Biochemist: Which surface of the pre-rRNA-processing protein PNO1 does this 86-residue minibinder cover?

The target is: MDVQSRSVPIRMGKMKSIKDEWMKIYTPIVEICKIQIRMNIKARTIEMRTCEHTEDPAYLERAVQYIKAINLGFSIEDSMAILKFNDVFLDHLEISEVKTLRGIHAERAIGRIIGREGKTKGAIEEFSKAKVLVKDQNVHILGVVEDIRIAKDAVCRLIMGSKPGSVFNRLRIINSRLKEKYGGLQTVYEDHLRK

The starting binder is: MDQDMARKTKLLLRNLIYYYENVEAENKETEKKRKKLLKKAKKLAKEWAKAVKKGDQKALEKVLKEGLDVQKQLMDTFEEQFYFQP

Computed backbone of the complex, before any changes:
């Protein structure tokens, strides 16, 4: 197998925390993915490559997504789902791509997504079952594809100006439709797949 | 004894020894530090083996703590790290 390699730049201000947790970060990549990994301190990058032990080269892209999630600020525990389950992904939306907003208006949209004491973001995470993180005017979402779509819909509506209560009602309606469609098996299906 | 901790500690020490035996130091100060920290890592590997043989959890925790300290010092000393091997 030809060696494939990827490099992820370490975000400004993340070097110390990544160094402090380095063993916890690299262990699943080495043990689960069988991917070689190093920190290039001079280049300020995390570098990963396949090796003779790598049985599935698709693990390289999953390892990259796991590192990107940690680099953004997701917990190592939440990010681990990317490595353990092949249907968990990191995705994002840029706030300006949903609605052209500048300066204070973009900051107001961020405030609406998070909500007072983080309650709006917490509710989105609860109803969608995805993990949500706001960074640099991007909304990053970690979960399975359907959960990401539900979370993105809620976030988009908040950016467009919908009130949190309206968004929560929509999330409840979506959850009711999912239960009706799957005949009450949704939790078992998701638990089985998410193990 | 925590078998997951023992495995992770072995992975750490094996990779530290493998890499820092083969790395080129840029100057005499860095080479002196490399040799000192490598000697410590090799001592820790022997202590790891003893701790695992006895099932001594406290000894294992000490080896891990000191191994993480060695790793941190090597990361602070060298600009580029070796690829950790499976």
């Amino acid at each position: 197998m030809d060696v494939q390699s990827r490099s992820v730049p370490i975000r400004m201000g993340k070097m110390k925390s990544i160094k402090d947790e380095w063993m916890k970060i690299y262990t699943p990549i080495v043990e689960i993915c069988k991917i070689q990994i190093r920190m290039n301190i001079k280049a300020r990058t995390i570098e990963m490559r396949t090796c003779e032990h790598t049985e599935d080269p698709a693990y390289l892209e999953r390892a990259v997504q796991y590192i990107k999630a940690i680099n953004l600020g997701f917990s190592i525990e939440d990010s681990m789902a990317i490595l353990k389950f092949n249907d968990v992904f990191l995705d994002h939306l840029e706030i300006s791509e949903v609605k052209t907003l500048r300066g204070i208006h973009a900051e107001r949209a961020i405030g609406r997504i998070i909500g007072r004491e983080g309650k709006t973001k917490g509710a989105i995470e609860e109803f969608s079952k995805a993990k949500v993180l706001v960074k640099d005017q991007n909304v990053h979402i970690l979960g399975v594809v359907e959960d990401i779509r539900i979370a993105k819909d809620a976030v988009c509506r908040l950016i467009m100006g919908s009130k949190p209560g309206s968004v929560f009602n929509r999330l409840r309606i979506i959850n009711s439709r999912l239960k009706e469609k799957y005949g009450g098996l949704q939790t078992v299906y998701e638990d089985h797949l998410r193990k | 004894m925590d078998q997951d901790m023992a495995r992770k500690t072995k992975l750490l020490l094996r990779n530290l020894i493998y890499y820092y035996e083969n790395v080129e130091a840029e100057n005499k100060e860095t080479e002196k530090k490399r040799k000192k920290l490598l000697k410590k890592a090799k001592k820790l590997a022997k202590e790891w083996a003893k701790a695992v043989k006895k099932g001594d959890q406290k000894a294992l925790e000490k080896v891990l703590k000191e191994g993480l300290d060695v790793q941190k010092q090597l990361m602070d000393t060298f600009e580029e790290q070796f690829y950790f091997q499976p």

Structural biologist: It covers a helical face, including target W22, M23, Y26 and V30, and the neighboring strands around Q36 to N40 and E47 to R49. The binder's first and third helices meet the helical face, and its C-terminal loop follows the strand edge. All structures and outcomes here are computed, not measured.

Biochemist: What does the first round, Y83D, do?

Structural biologist: It ranks far worse than the start. Binder Y83, in the terminal loop, lies across target Q36, I37, R38, E47, M48 and R49, whereas the aspartate variant cannot be placed reliably. A short, charged side chain probably cannot replace the ring's broad packing surface.

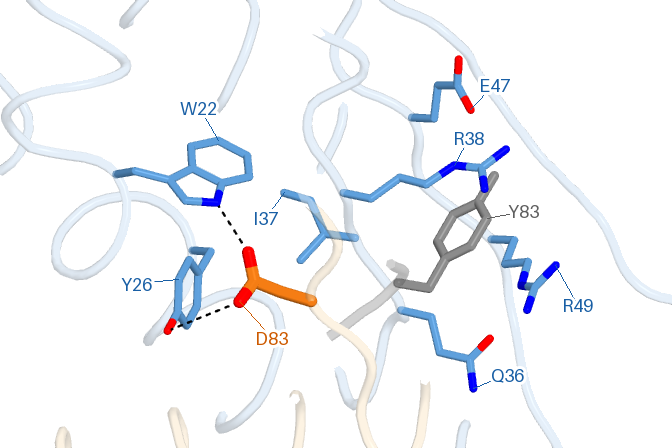
Y83D, with the old side chain gray, the new one orange, and target residues including Q36, R38, E47 and R49 blue. Only one of the repeated predictions is pictured each time, with dashes for its possible hydrogen bonds; the description keeps to bonds found in a majority of the models.

Biochemist: And F84I, next door?

Structural biologist: That mutation is expected to enhance affinity and gives us the current lead. Phenylalanine rests against target Y26; isoleucine also reaches V30 and I37, keeping the backbone hydrogen bond to I37. The branched aliphatic shape seems to fit this hydrophobic patch better, although binder K8 loses contact with target M23.

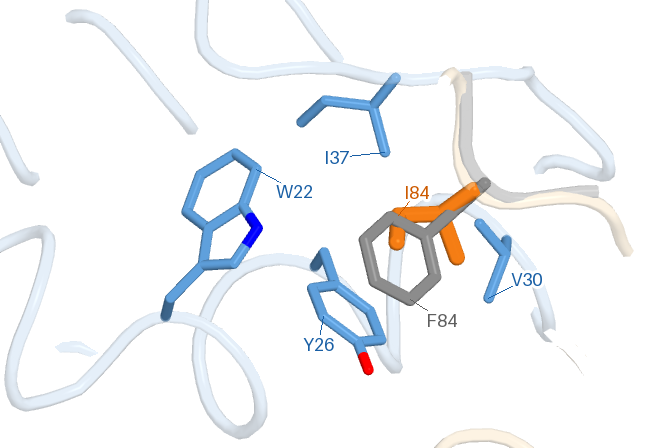
F84I beside target W22, Y26, V30 and I37.

Biochemist: What about L12D, in the first helix?

Structural biologist: It ranks far worse than the current lead. Binder L12 sits against target M23, and with aspartate no dependable binding arrangement emerges. Burying a charge against methionine is probably costly.

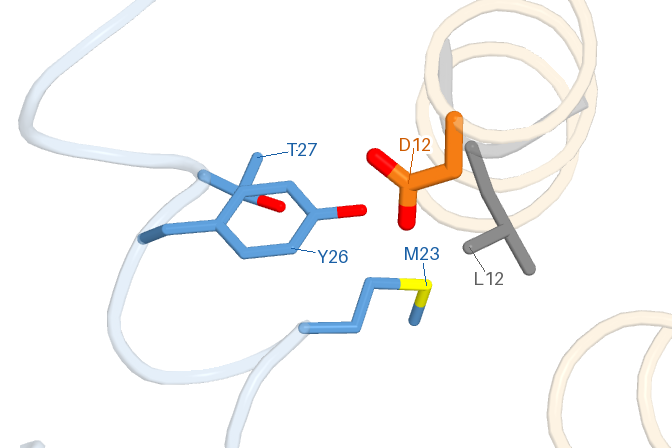
L12D laid onto the earlier design's pose, near target M23, Y26 and T27.

Biochemist: How does I84Y fare?

Structural biologist: It is expected to reduce affinity sharply, so isoleucine stays. Tyrosine contacts target W22 and Y26 and retains the backbone bond, but gives up packing with V30 and I37. Binder E79 also loses its backbone hydrogen bonds to target I41 and K42, and binder E80 its salt bridge to target R38. The bulky, hydroxyl-bearing ring may displace the loop.

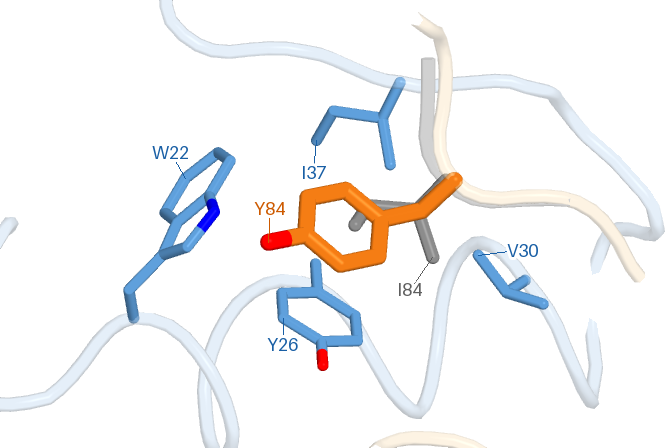
I84Y with target W22, Y26, V30 and I37.

Biochemist: What comes of R7N+F78Y?

Structural biologist: The pair ranks about the same and is not kept. In the first helix, R7's salt bridge to target E31 gives way to a glancing contact, while either ring at loop position 78 only grazes target I41. Binder Q81 gains a backbone hydrogen bond to target R38, but binder D4 approaches the like-charged E31. The salt bridge may be dispensable, or these changes may cancel.

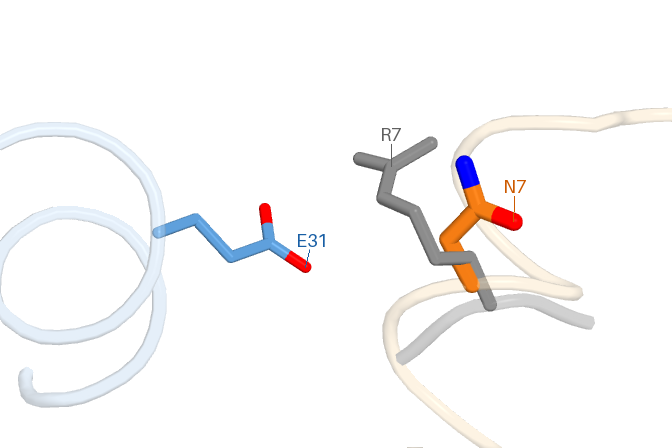
R7N beside target E31.

Biochemist: And L12V+Q85F?

Structural biologist: This round ranks worse, so the current lead stands. Valine still meets target M23, and phenylalanine in the terminal loop still rests on target Q36, but without glutamine's hydrogen bond. Binder L64 loses target M23, and backbone bonds from binder E79 and Q81 to target K42 and M39 disappear. Either mutation could be responsible.

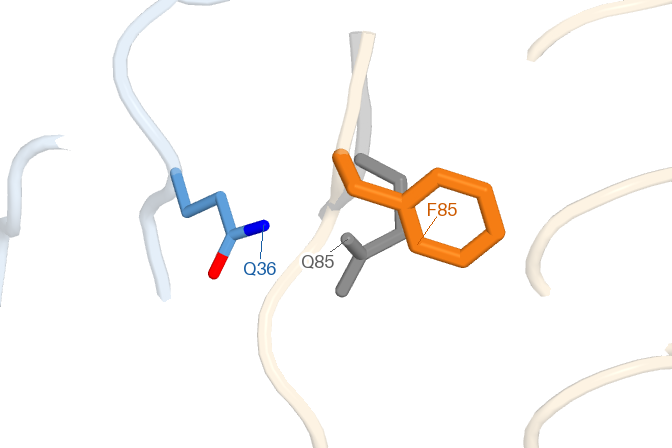
Q85F beside target Q36.

Biochemist: What happens with E29K+I84D?

Structural biologist: A large drop in affinity is predicted. Binder E29, in the second helix, has no lasting target contact, whereas I84 nestles against target Y26, V30 and I37. The variant has no trustworthy placement. Charge in that hydrophobic patch is the likelier cause, though the pairing prevents certainty.

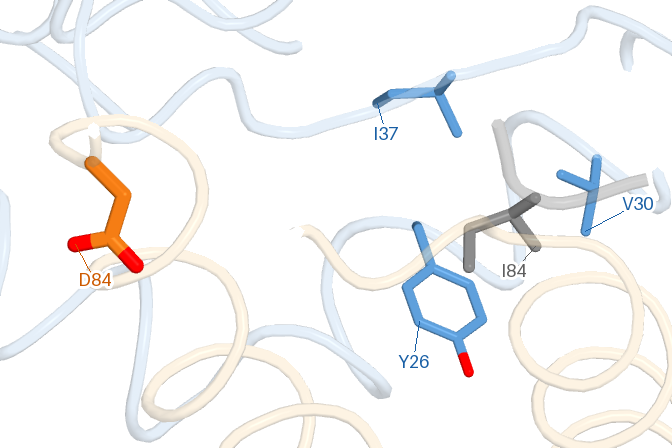
I84D laid onto the earlier design's pose, near target Y26, V30 and I37.

Biochemist: How about Y19Q+L37Q?

Structural biologist: It ranks better, and both mutations join F84I in the current lead. These binder positions, in the first and second helices, make no consistent target contact before or after. Elsewhere, binder Q71 gains packing against target W22, binder Q81 trades its target M39 contacts for a backbone hydrogen bond to R38, and binder E80 loses its salt bridge. The contacts do not clearly explain the gain.

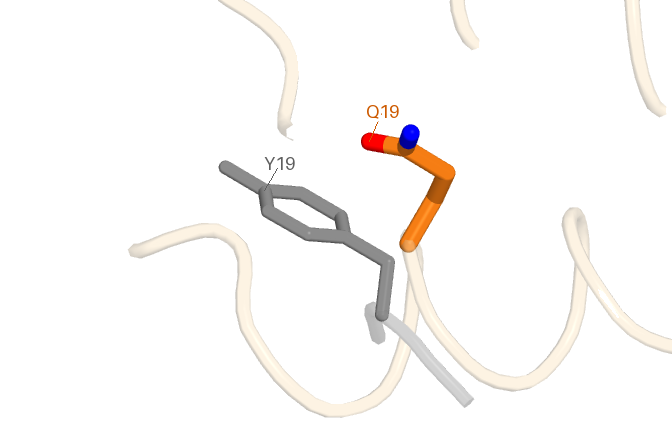
Y19Q, with no target residue close enough to be drawn.

Biochemist: What does M75V+I84M do?

Structural biologist: It ranks far worse and is dropped. In the third helix, M75 reaches target K19 and W22, while the shorter valine meets I41 instead. Methionine at binder position 84 holds target Y26 and I37 but loses W22 and V30, both touched by isoleucine in the current lead. Binder Q71 leaves W22 too. Uncovering that tryptophan may be the cost, but neither mutation is tested alone.

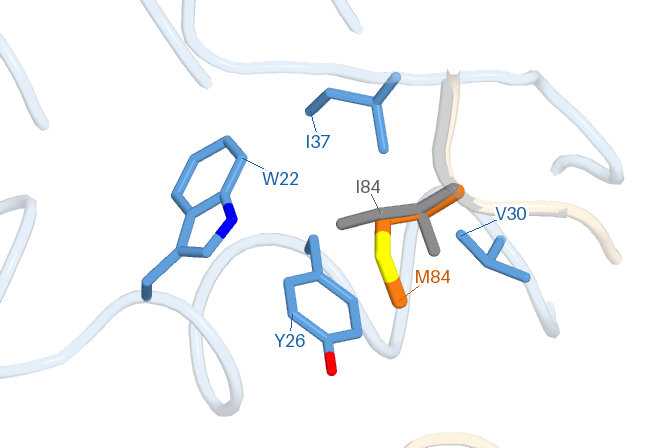
I84M among target W22, Y26, V30 and I37.

Biochemist: And F82P, in the terminal loop?

Structural biologist: It is expected to enhance affinity and is carried forward. Phenylalanine only brushes target I37 and R38, and proline just brushes R38. Binder Q81 loses its bond to R38, and binder I84 and P86 lose target V30, so contacts do not account for the result. Proline might stiffen the loop in a shape suited to binding.

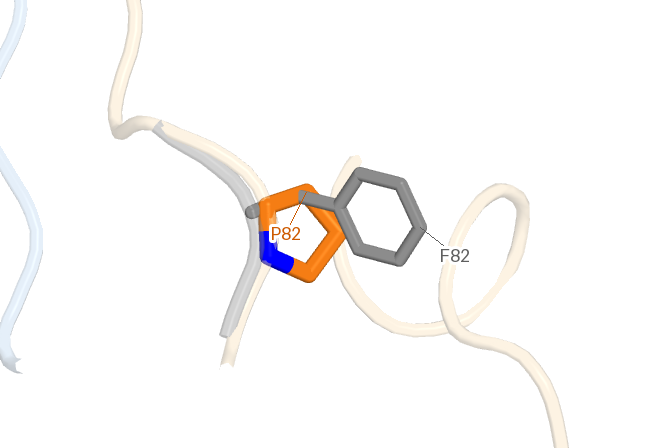
F82P, with no target residue near enough to be shown.

Biochemist: What about K8N, in the first helix?

Structural biologist: The ranking is essentially unchanged, so lysine stays. K8 leans on target T27, whereas asparagine only skims M23, T27 and E31, and binder R7 stops packing against E31. These contacts appear to contribute little.

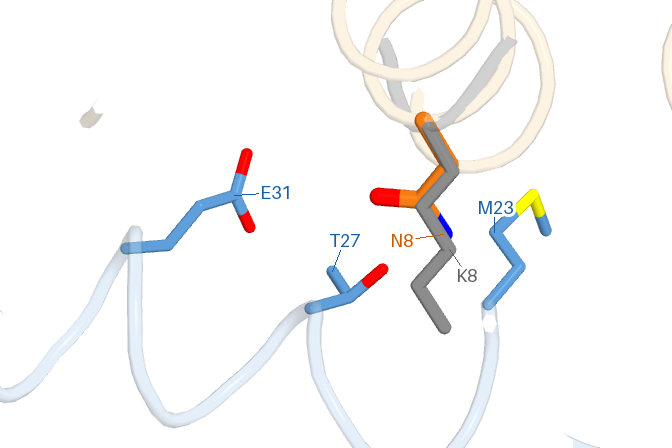
K8N near target M23, T27 and E31.

Biochemist: How does Y83F compare?

Structural biologist: It ranks about level with the current lead, which keeps tyrosine. Phenylalanine covers target Q36, I37, R38, E47 and R49, losing only M48. Together with Y83D, this suggests that the ring matters much more than its hydroxyl.

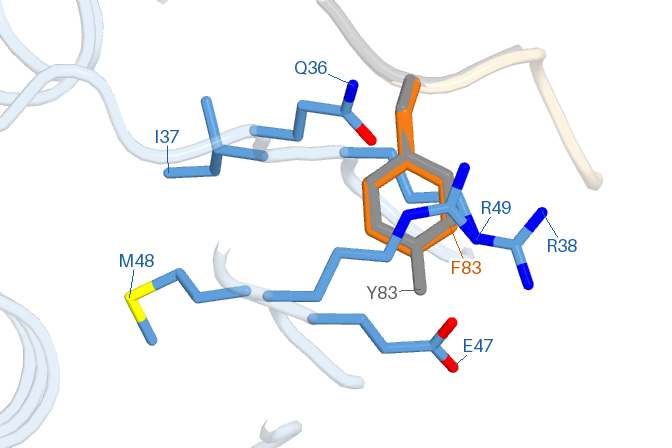
Y83F against target Q36, I37, R38, E47, M48 and R49.

Biochemist: And I84L?

Structural biologist: Predicted affinity hardly moves, and isoleucine remains. Both residues contact target W22, Y26 and I37 and make the backbone bond to I37. The patch apparently accepts either branching pattern in an aliphatic side chain of this size.

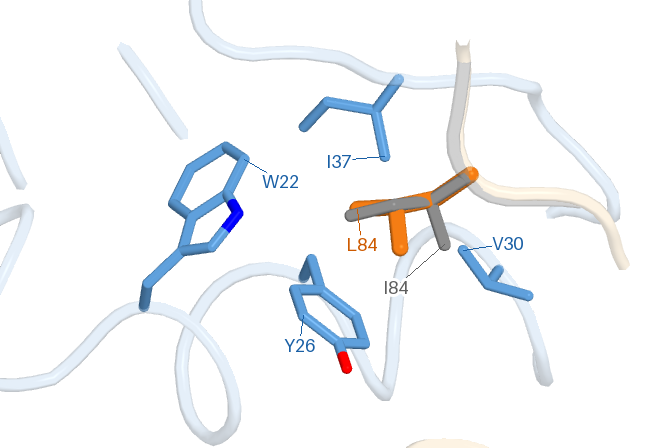
I84L beside target W22, Y26, V30 and I37.

Biochemist: What does L12M give?

Structural biologist: It ranks about the same and is not adopted. Methionine lies against target M23 as leucine does, plausibly supplying similar hydrophobic contact.

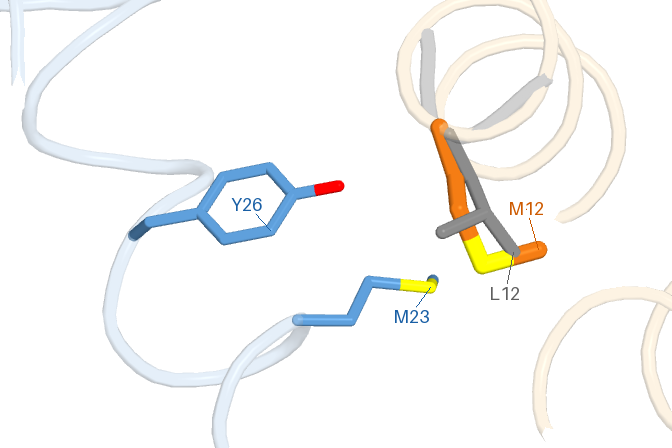
L12M near target M23 and Y26.

Biochemist: And its helix neighbor, L11S?

Structural biologist: No real change in affinity is expected, so leucine stays. Binder L11 touches target T27, V30 and E31, while serine makes no persistent contact. Binder R7 loses its packing against E31, and binder Q71 gains a hydrogen bond to target Y26. That bond may compensate, or the leucine may simply matter little.

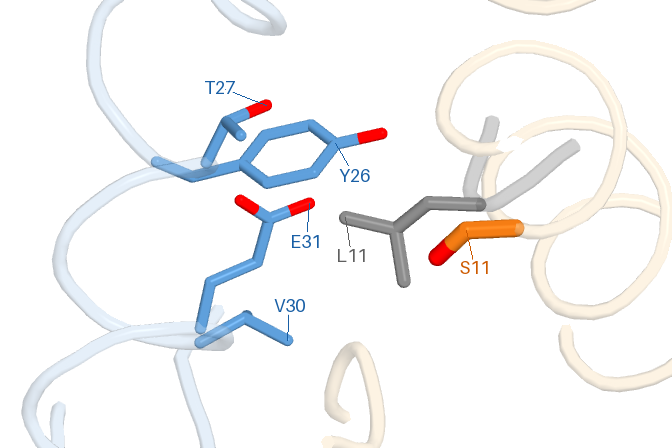
L11S with target Y26, T27, V30 and E31.

Biochemist: Which design is best overall?

Structural biologist: The one carrying Y19Q+L37Q+F82P+F84I. It ranks far better than the start, and its interface is predicted with confidence.

Its sequence is: MDQDMARKTKLLLRNLIYQYENVEAENKETEKKRKKQLKKAKKLAKEWAKAVKKGDQKALEKVLKEGLDVQKQLMDTFEEQPYIQP

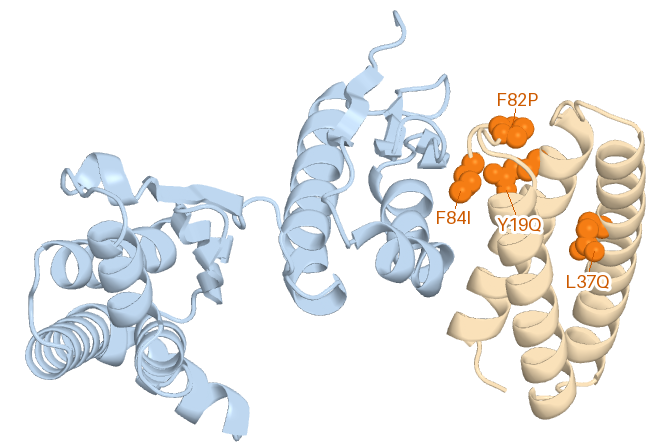
The whole final complex, with the target pale blue, the binder pale orange, and side chains that differ from the start as orange spheres.

Biochemist: So what does this target want from a binder?

Structural biologist: The predictions favor a terminal loop whose backbone pairs with target I37 and I41, with an aromatic ring at binder position 83 lying across the strands, and isoleucine or leucine at 84 against target W22, Y26 and I37. They favor proline at binder position 82, and leucine or methionine at 12 to cover target M23. Binder M75 and Q85 seem worth keeping, and glutamines at 19 and 37 help together, though all that evidence comes from paired mutations. Binder positions 7, 8 and 11 look tolerant. The changes to avoid are aspartate at 12, 83 or probably 84, and an aromatic ring at 84, especially tyrosine.